Q: The target is the DUF4242 domain-containing protein from unclassified Mycobacterium, and the binder is a small designed protein.
Target sequence: MDASVDCVSCYFAEWYLANLTQDAVERLVTRLQAALENSDGEFSVVRLVGAVAVPEDEVFYGVFAATSPESVTEVCERIGMPPGRLTASVGAWFASA
Starting binder sequence: SRRELREALKALAAEVAREEGFDGPVAVGIRERTVFVTLEEDDEGMGSEEAEALKEAAAERLDRFLRERRLRFDLEFQITPNPLQ

Here is the predicted structure of the unmutated complex.
């Protein structure tokens, strides 16, 4: 099974947040996914490809597939979660289990 | 060490925030040559003048801390609603 993701246009988002417990991270992912499912963008599709949290570093990472960085920012800002940093990436690869 | 630096900067940022009347969570991250400070506001939030004063007070103290240790980092501040509420 191909573990790679079609990420011609992928964006790496970083949020610097306190108290990143497993429950908190699950809630953040759920909020992001809900926002993405309710997107009414006429010409853009934004997908959450993956997420990682490192509580010791107080950082939550998200990888998005999207046509533009503005579409990612718009979704995040709509739920009150503007990223601290957003960077274009060449892609994302996750192992399948 | 990077972890020790982050923890010291977090403690200082939280101290300054508390002195300025902010009681919400404070997070600090370090990426490359930038220190990212997040102040997670509660239900009440703060006005724009209050927020700028807080950022300036925190920036002054953190920059002084870094200068005393001869460390060169940019500082980035974000005040945002607590995303877990």
Structures and outcomes alike are computed, not measured: every verdict on binding here is a prediction drawn from a modelled interface. The first mutant carries K to E at position 10. How does it fare?

A: The modelled interface deteriorates sharply, so the starting design remains the running best. K10 sits in the binder's helix 1, where it lies along the target's E58 and forms a salt bridge with it. With E10, the model no longer places the binder with confidence. A likely reason is charge: the edit sets a negative side chain where the target is already negative.

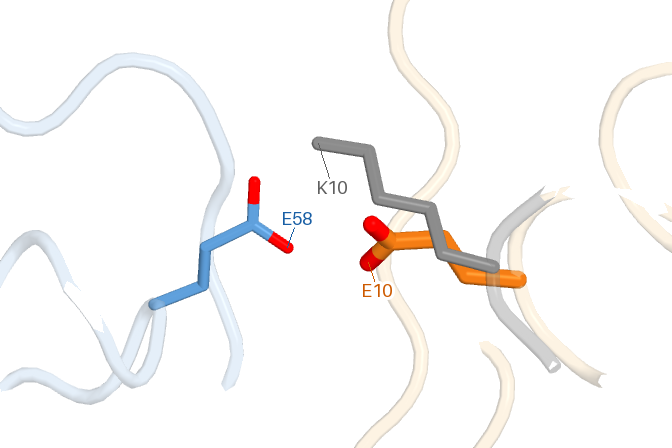
K to E at position 10, with the old side chain in gray, the new one in orange and the target's E58 in blue. In every panel, a dashed line is a polar contact in that particular model; the description keeps to bonds found in a majority of the models.

Q: The next mutant has R to G at position 31. What does that do?

A: It is predicted to be severely damaging, and the running best is unchanged. The binder's R31, in strand 1, forms a salt bridge with the target's E14. Glycine has no side chain to offer, and G31 keeps no lasting contact with the target. Losing the positive partner for E14 probably accounts for much of the harm.

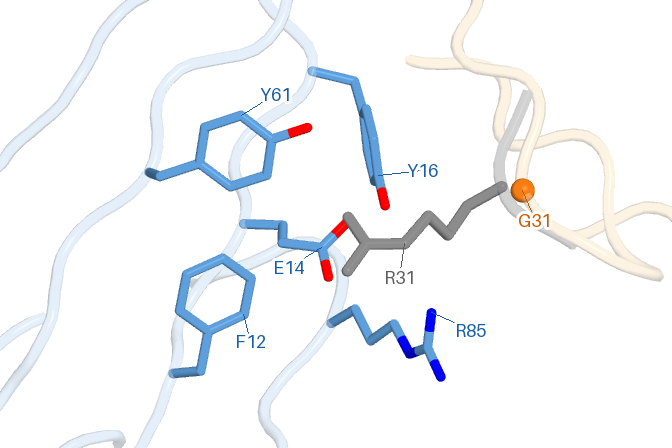
R to G at position 31, shown with the target's F12, E14, Y16, Y61 and R85.

Q: Now A to I at position 27, a larger hydrophobic side chain in the same strand.

A: This edit is also predicted to be severely damaging, and it is dropped. A27 rests against the target's L17, A18 and E58. With I27, the binder loses its confident placement altogether. Size is the plausible culprit, since alanine already sits close to the target and isoleucine needs more room.

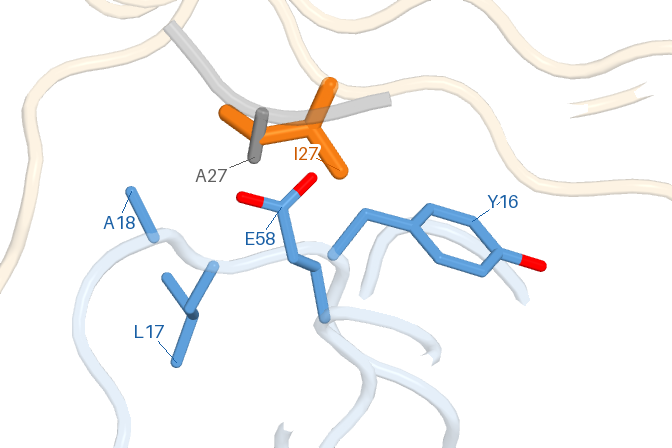
A to I at position 27, shown with the target's Y16, L17, A18 and E58.

Q: Back to helix 1: K to R at position 10, which keeps the positive charge.

A: The modelled interface deteriorates, though less than with glutamate there, and the running best still has K10. R10 keeps the salt bridge to the target's E58 but loses the close packing that lysine has along it. Charge alone therefore seems not to be enough; the shape of the side chain may matter too.

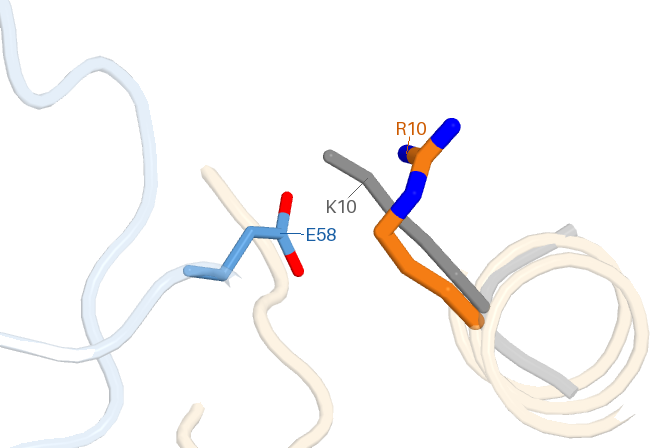
K to R at position 10, shown with the target's E58.

Q: What about E to Y at position 40, in strand 2?

A: It is predicted to be damaging, so E40 stays. The side chain of E40 hydrogen-bonds to the backbone of the target's A18. Y40 instead bonds to the backbone of Y16 and lies against L17. Nearby, the binder's A27 shifts from A18 and E58 towards Y16, and V28 loses its backbone hydrogen bond to E58. The bulky ring may gain its own contacts at the neighbouring strand's expense.

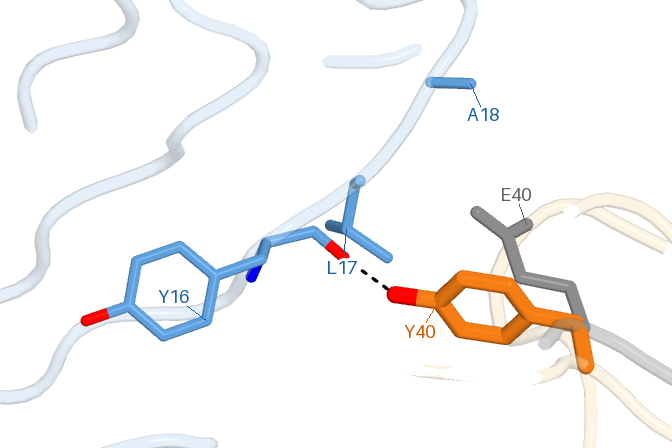
E to Y at position 40, shown with the target's Y16, L17 and A18.

Q: The same position again, this time E to Q at position 40.

A: The modelled interface improves, and this mutant becomes the running best. Q40 keeps the hydrogen bond to the backbone of the target's A18 and also settles against L17, while the binder's L84 gains contact with N19. Glutamine is close to glutamate in size but uncharged, which probably suits a spot beside a hydrophobic leucine better.

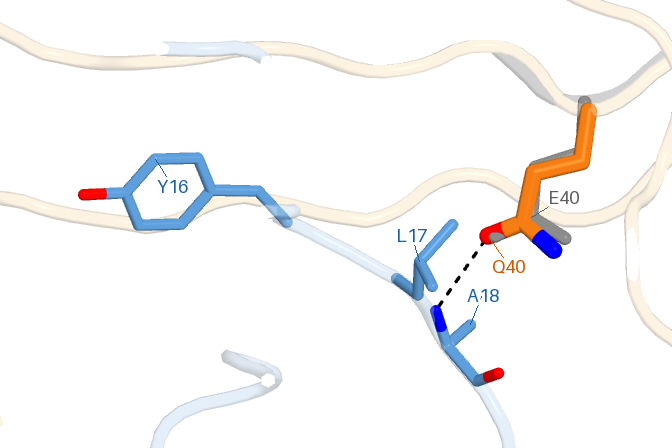
E to Q at position 40, shown with the target's Y16, L17 and A18.

Q: With Q40 in place, the next mutant adds V to Y at position 26.

A: It is predicted to be severely damaging, and the running best keeps V26. This strand 1 residue only grazes the target's A18 and E58, and Y26 does the same. The contacts therefore don't explain the result. The much larger aromatic side chain may disturb the binder itself, but that is a guess.

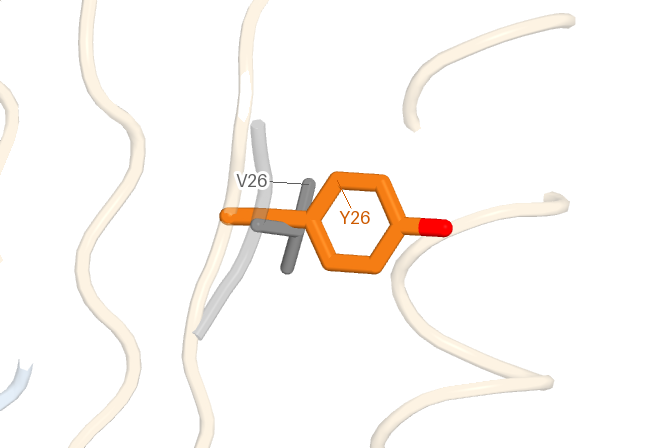
V to Y at position 26, where no target residue is close enough to be drawn.

Q: Next, Q to R at position 78, in strand 3.

A: The modelled interface deteriorates, and Q78 is retained. Both side chains hydrogen-bond to the backbone of the target's P82 and P83, so the local contacts look alike. The visible loss is elsewhere: the binder's F36 no longer lies against R85. Why the added charge should cost anything is not clear from the contacts.

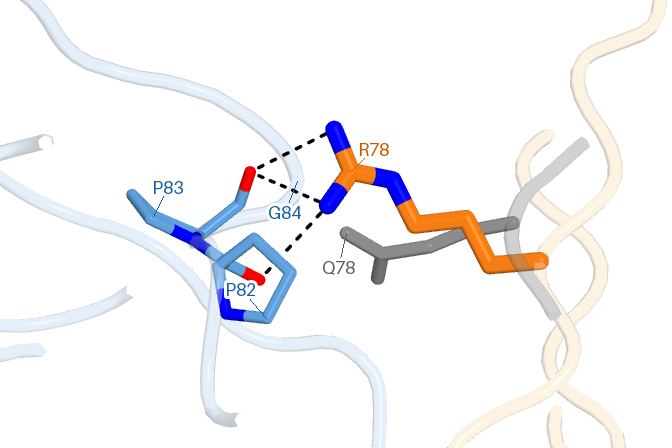
Q to R at position 78, shown with the target's P82, P83 and G84.

Q: And P to F at position 83, in the loop near the binder's end?

A: This is predicted to be damaging, and the edit is not kept. The binder's P83 sits against the target's L17, L28 and M81, and its backbone hydrogen-bonds to the target's R31. F83 still touches L28 and M81 and now leans on R31, but it gives up L17 and the backbone bond. The binder's L84 picks up L17 but lets go of N19, and F36 loses R85. The large ring probably fits less neatly than the compact proline.

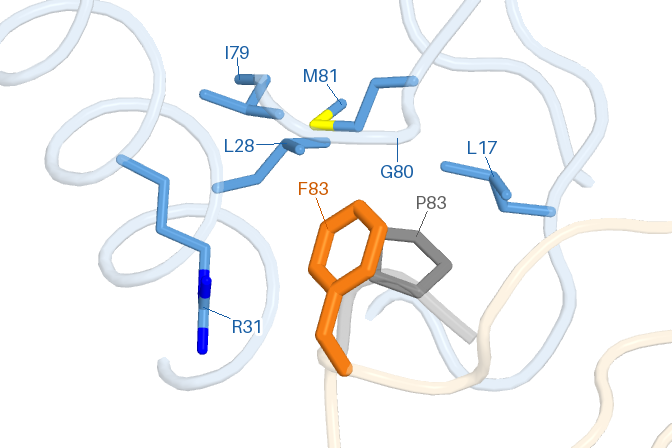
P to F at position 83, shown with the target's L17, L28, R31, I79, G80 and M81.

Q: Helix 1 again: R to T at position 6.

A: The modelled interface deteriorates sharply, so R6 stays. Its side chain hydrogen-bonds to the backbone of the target's E56 and forms a salt bridge with E58. T6 holds on to nothing steady. Other losses follow: the backbone hydrogen bonds from the binder's V28 to E58 and from its P83 to the target's R31, and L84's contact with L28. Threonine is short and uncharged, so it cannot replace arginine's pairing with an acidic residue.

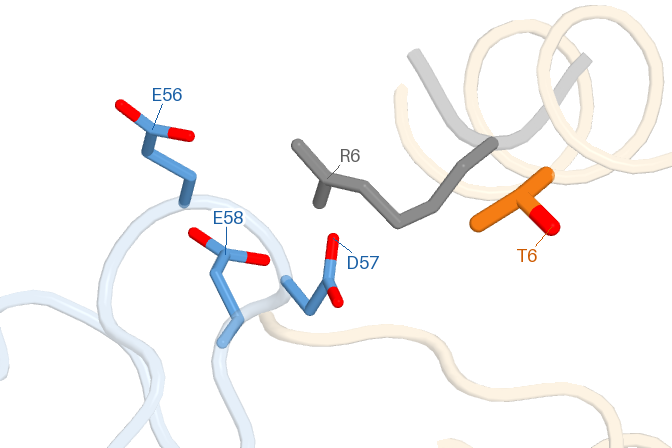
R to T at position 6, shown with the target's E56, D57 and E58.

Q: Another edit at position 26, now V to A.

A: It is predicted to be damaging, though less so than tyrosine there, and V26 remains. The residue itself grazes A18 and E58 before and after. Around it, the binder's P25 moves against A18, but A27 loses its contact with E58, and the backbone hydrogen bonds made by V28 and P83 disappear. Alanine's smaller side chain may support the strand less well, an inference the direct contacts cannot confirm.

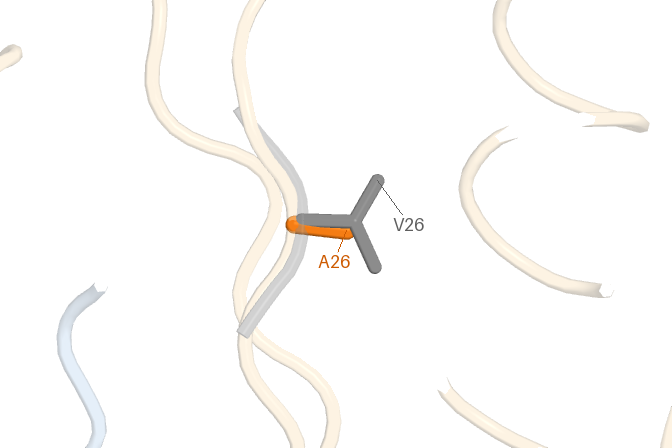
V to A at position 26, where no target residue is close enough to be drawn.

Q: Now P to H at position 81, in strand 3.

A: This one is predicted to be severely damaging, and the running best is unaltered. P81 is only marginally near the target's G80, whereas H81 gains a backbone-to-backbone hydrogen bond with it. Yet F36 loses R85, and the binder's P83 loses both L28 and its backbone bond to the target's R31. The new bond apparently does not make up for those losses.

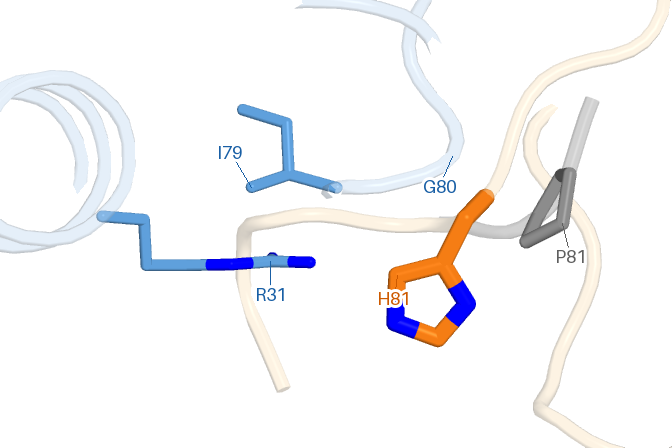
P to H at position 81, shown with the target's R31, I79 and G80.

Q: Position 40 once more, from the running best: Q to M.

A: The modelled interface improves again, and M40 joins the running best. The hydrogen bond to the backbone of the target's A18 goes, but M40 lies against both L17 and A18. A flexible hydrophobic side chain plausibly suits these two nonpolar neighbours better than a polar one.

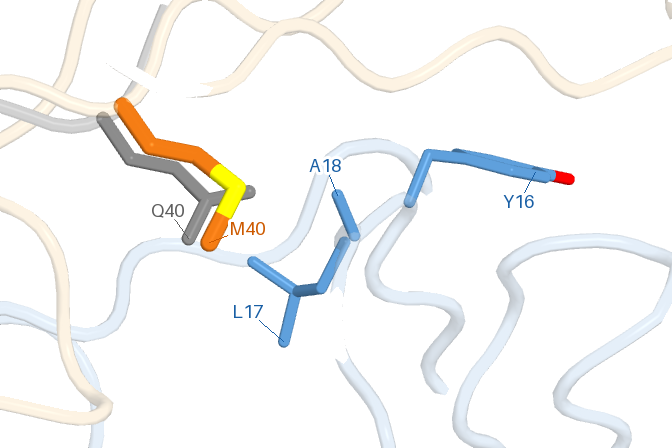
Q to M at position 40, shown with the target's Y16, L17 and A18.

Q: With M40 carried forward, what does V to A at position 28 do?

A: It is predicted to be damaging, and V28 is kept. The hydrogen bond to the target's E58 comes from the binder's backbone, so it survives the change of side chain. The listed contacts thus give no reason for the drop; the loss of hydrophobic bulk may be felt inside the binder.

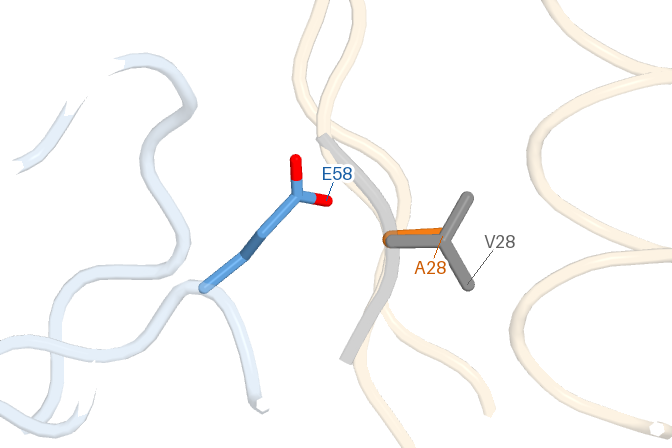
V to A at position 28, shown with the target's E58.

Q: Next is R to L at position 6, a long side chain without the charge.

A: The modelled interface deteriorates, and R6 stays once more. In the running best, R6 hydrogen-bonds to the backbone of the target's E56, rests against D57 and pairs with E58. L6 makes no lasting contact. A hydrophobic side chain has little to offer this acidic stretch.

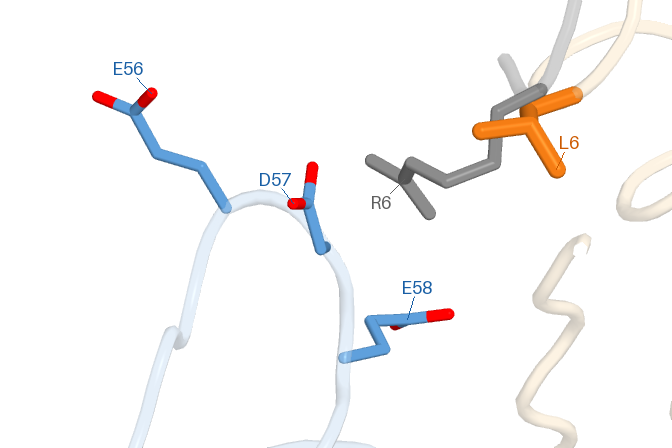
R to L at position 6, shown with the target's E56, D57 and E58.

Q: And R to V at position 31?

A: It is predicted to be damaging, and R31 holds its place. The binder's R31 pairs with the target's E14 but also sits near R85, a like charge. V31 removes that tension and lies against Y16, yet the salt bridge is gone. The pairing with E14 seems to be worth more than the relief.

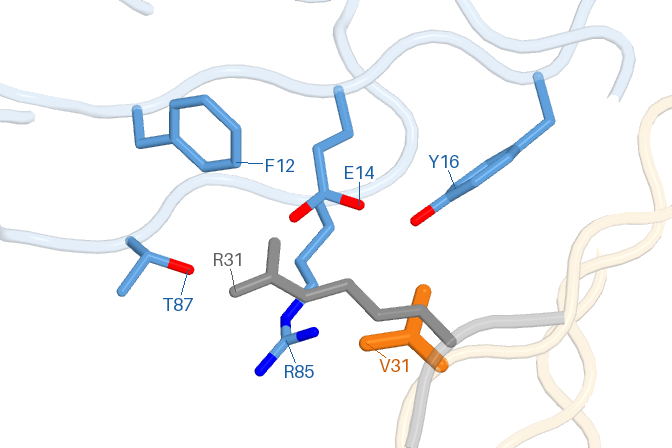
R to V at position 31, shown with the target's F12, E14, Y16, R85 and T87.

Q: Then E to D at position 32, in the loop after strand 1.

A: This edit is predicted to be tolerated, with essentially no change, and the running best keeps E32. D32 maintains the salt bridge to the target's R85, and Q78 gains a hydrogen bond to the backbone of the target's P83. Both acids carry the same negative charge, which is probably what counts here.

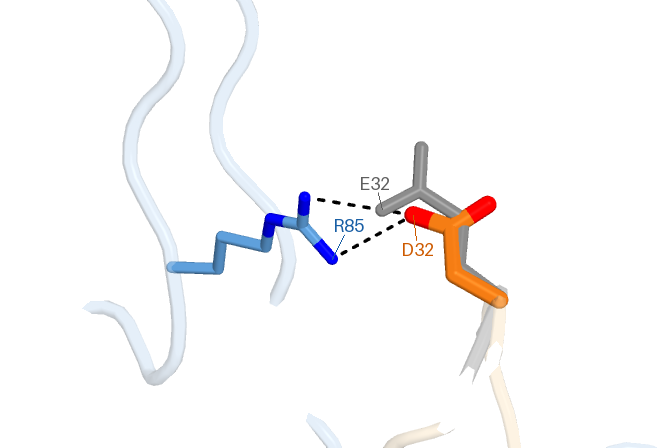
E to D at position 32, shown with the target's R85.

Q: The last mutant has T to W at position 38, in strand 2.

A: It is predicted to be severely damaging, and T38 stays. The side chain of T38 hydrogen-bonds to the backbone of the target's Y16. With W38, the model finds no placement it can trust. Tryptophan is far larger and probably does not fit where threonine sits.

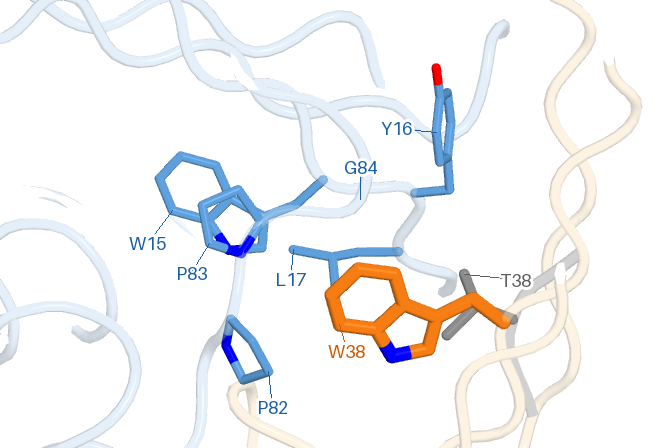
T to W at position 38, shown with the target's W15, Y16, L17, P82, P83 and G84.

Q: Which design stands at the end?

A: The overall best is the mutant with M40, which differs from the starting design only at that position, reached from E by way of Q. Its modelled interface is predicted to be far better than the starting one.
Final binder sequence: SRRELREALKALAAEVAREEGFDGPVAVGIRERTVFVTLMEDDEGMGSEEAEALKEAAAERLDRFLRERRLRFDLEFQITPNPLQ

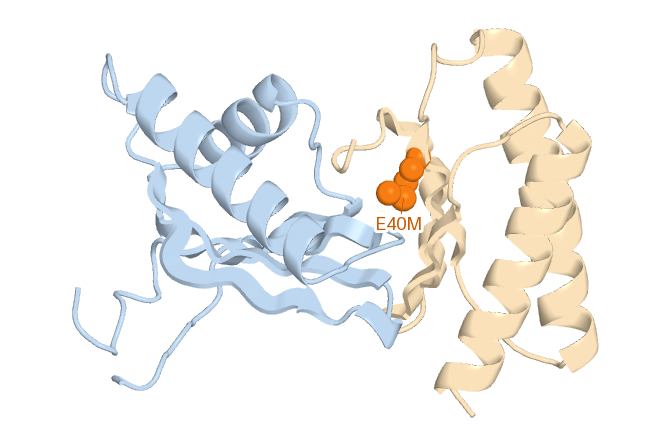
The whole final complex, with the target in pale blue, the binder in pale orange and the side chain that differs from the start, M40, as orange spheres.

Q: What, then, does this target want from a binder?

A: The predictions favor positive charge opposite its acidic residues. R6 and K10 serve the stretch from E56 to E58, and R31 serves E14. Lysine is preferred to arginine at position 10, so charge is necessary there but not sufficient. Opposite the target's R85, position 32 needs an acid, with E and D predicted to be equivalent; no uncharged residue is tried there.

Beside L17 and A18, position 40 favors a slim, uncharged side chain: Q is better than E, M is better still, and bulky Y is worse. Close by, position 27 favors small A over I, and position 38 favors compact, polar T over W. In the loop, P83 is preferred to F, and its neighbour L84 offers hydrophobic contact, though no edit tests it.

Some preferences are firmer than their explanations. V at positions 26 and 28, Q at 78 and P at 81 all outdo the alternatives tried, but the contacts at those residues do not say why. What to avoid is clearer: negative charge facing E58, the loss of the arginines at 6 and 31, and large side chains where the strands meet the target closely. A new contact is also no guarantee of a better prediction, as Y40, H81 and V31 each show.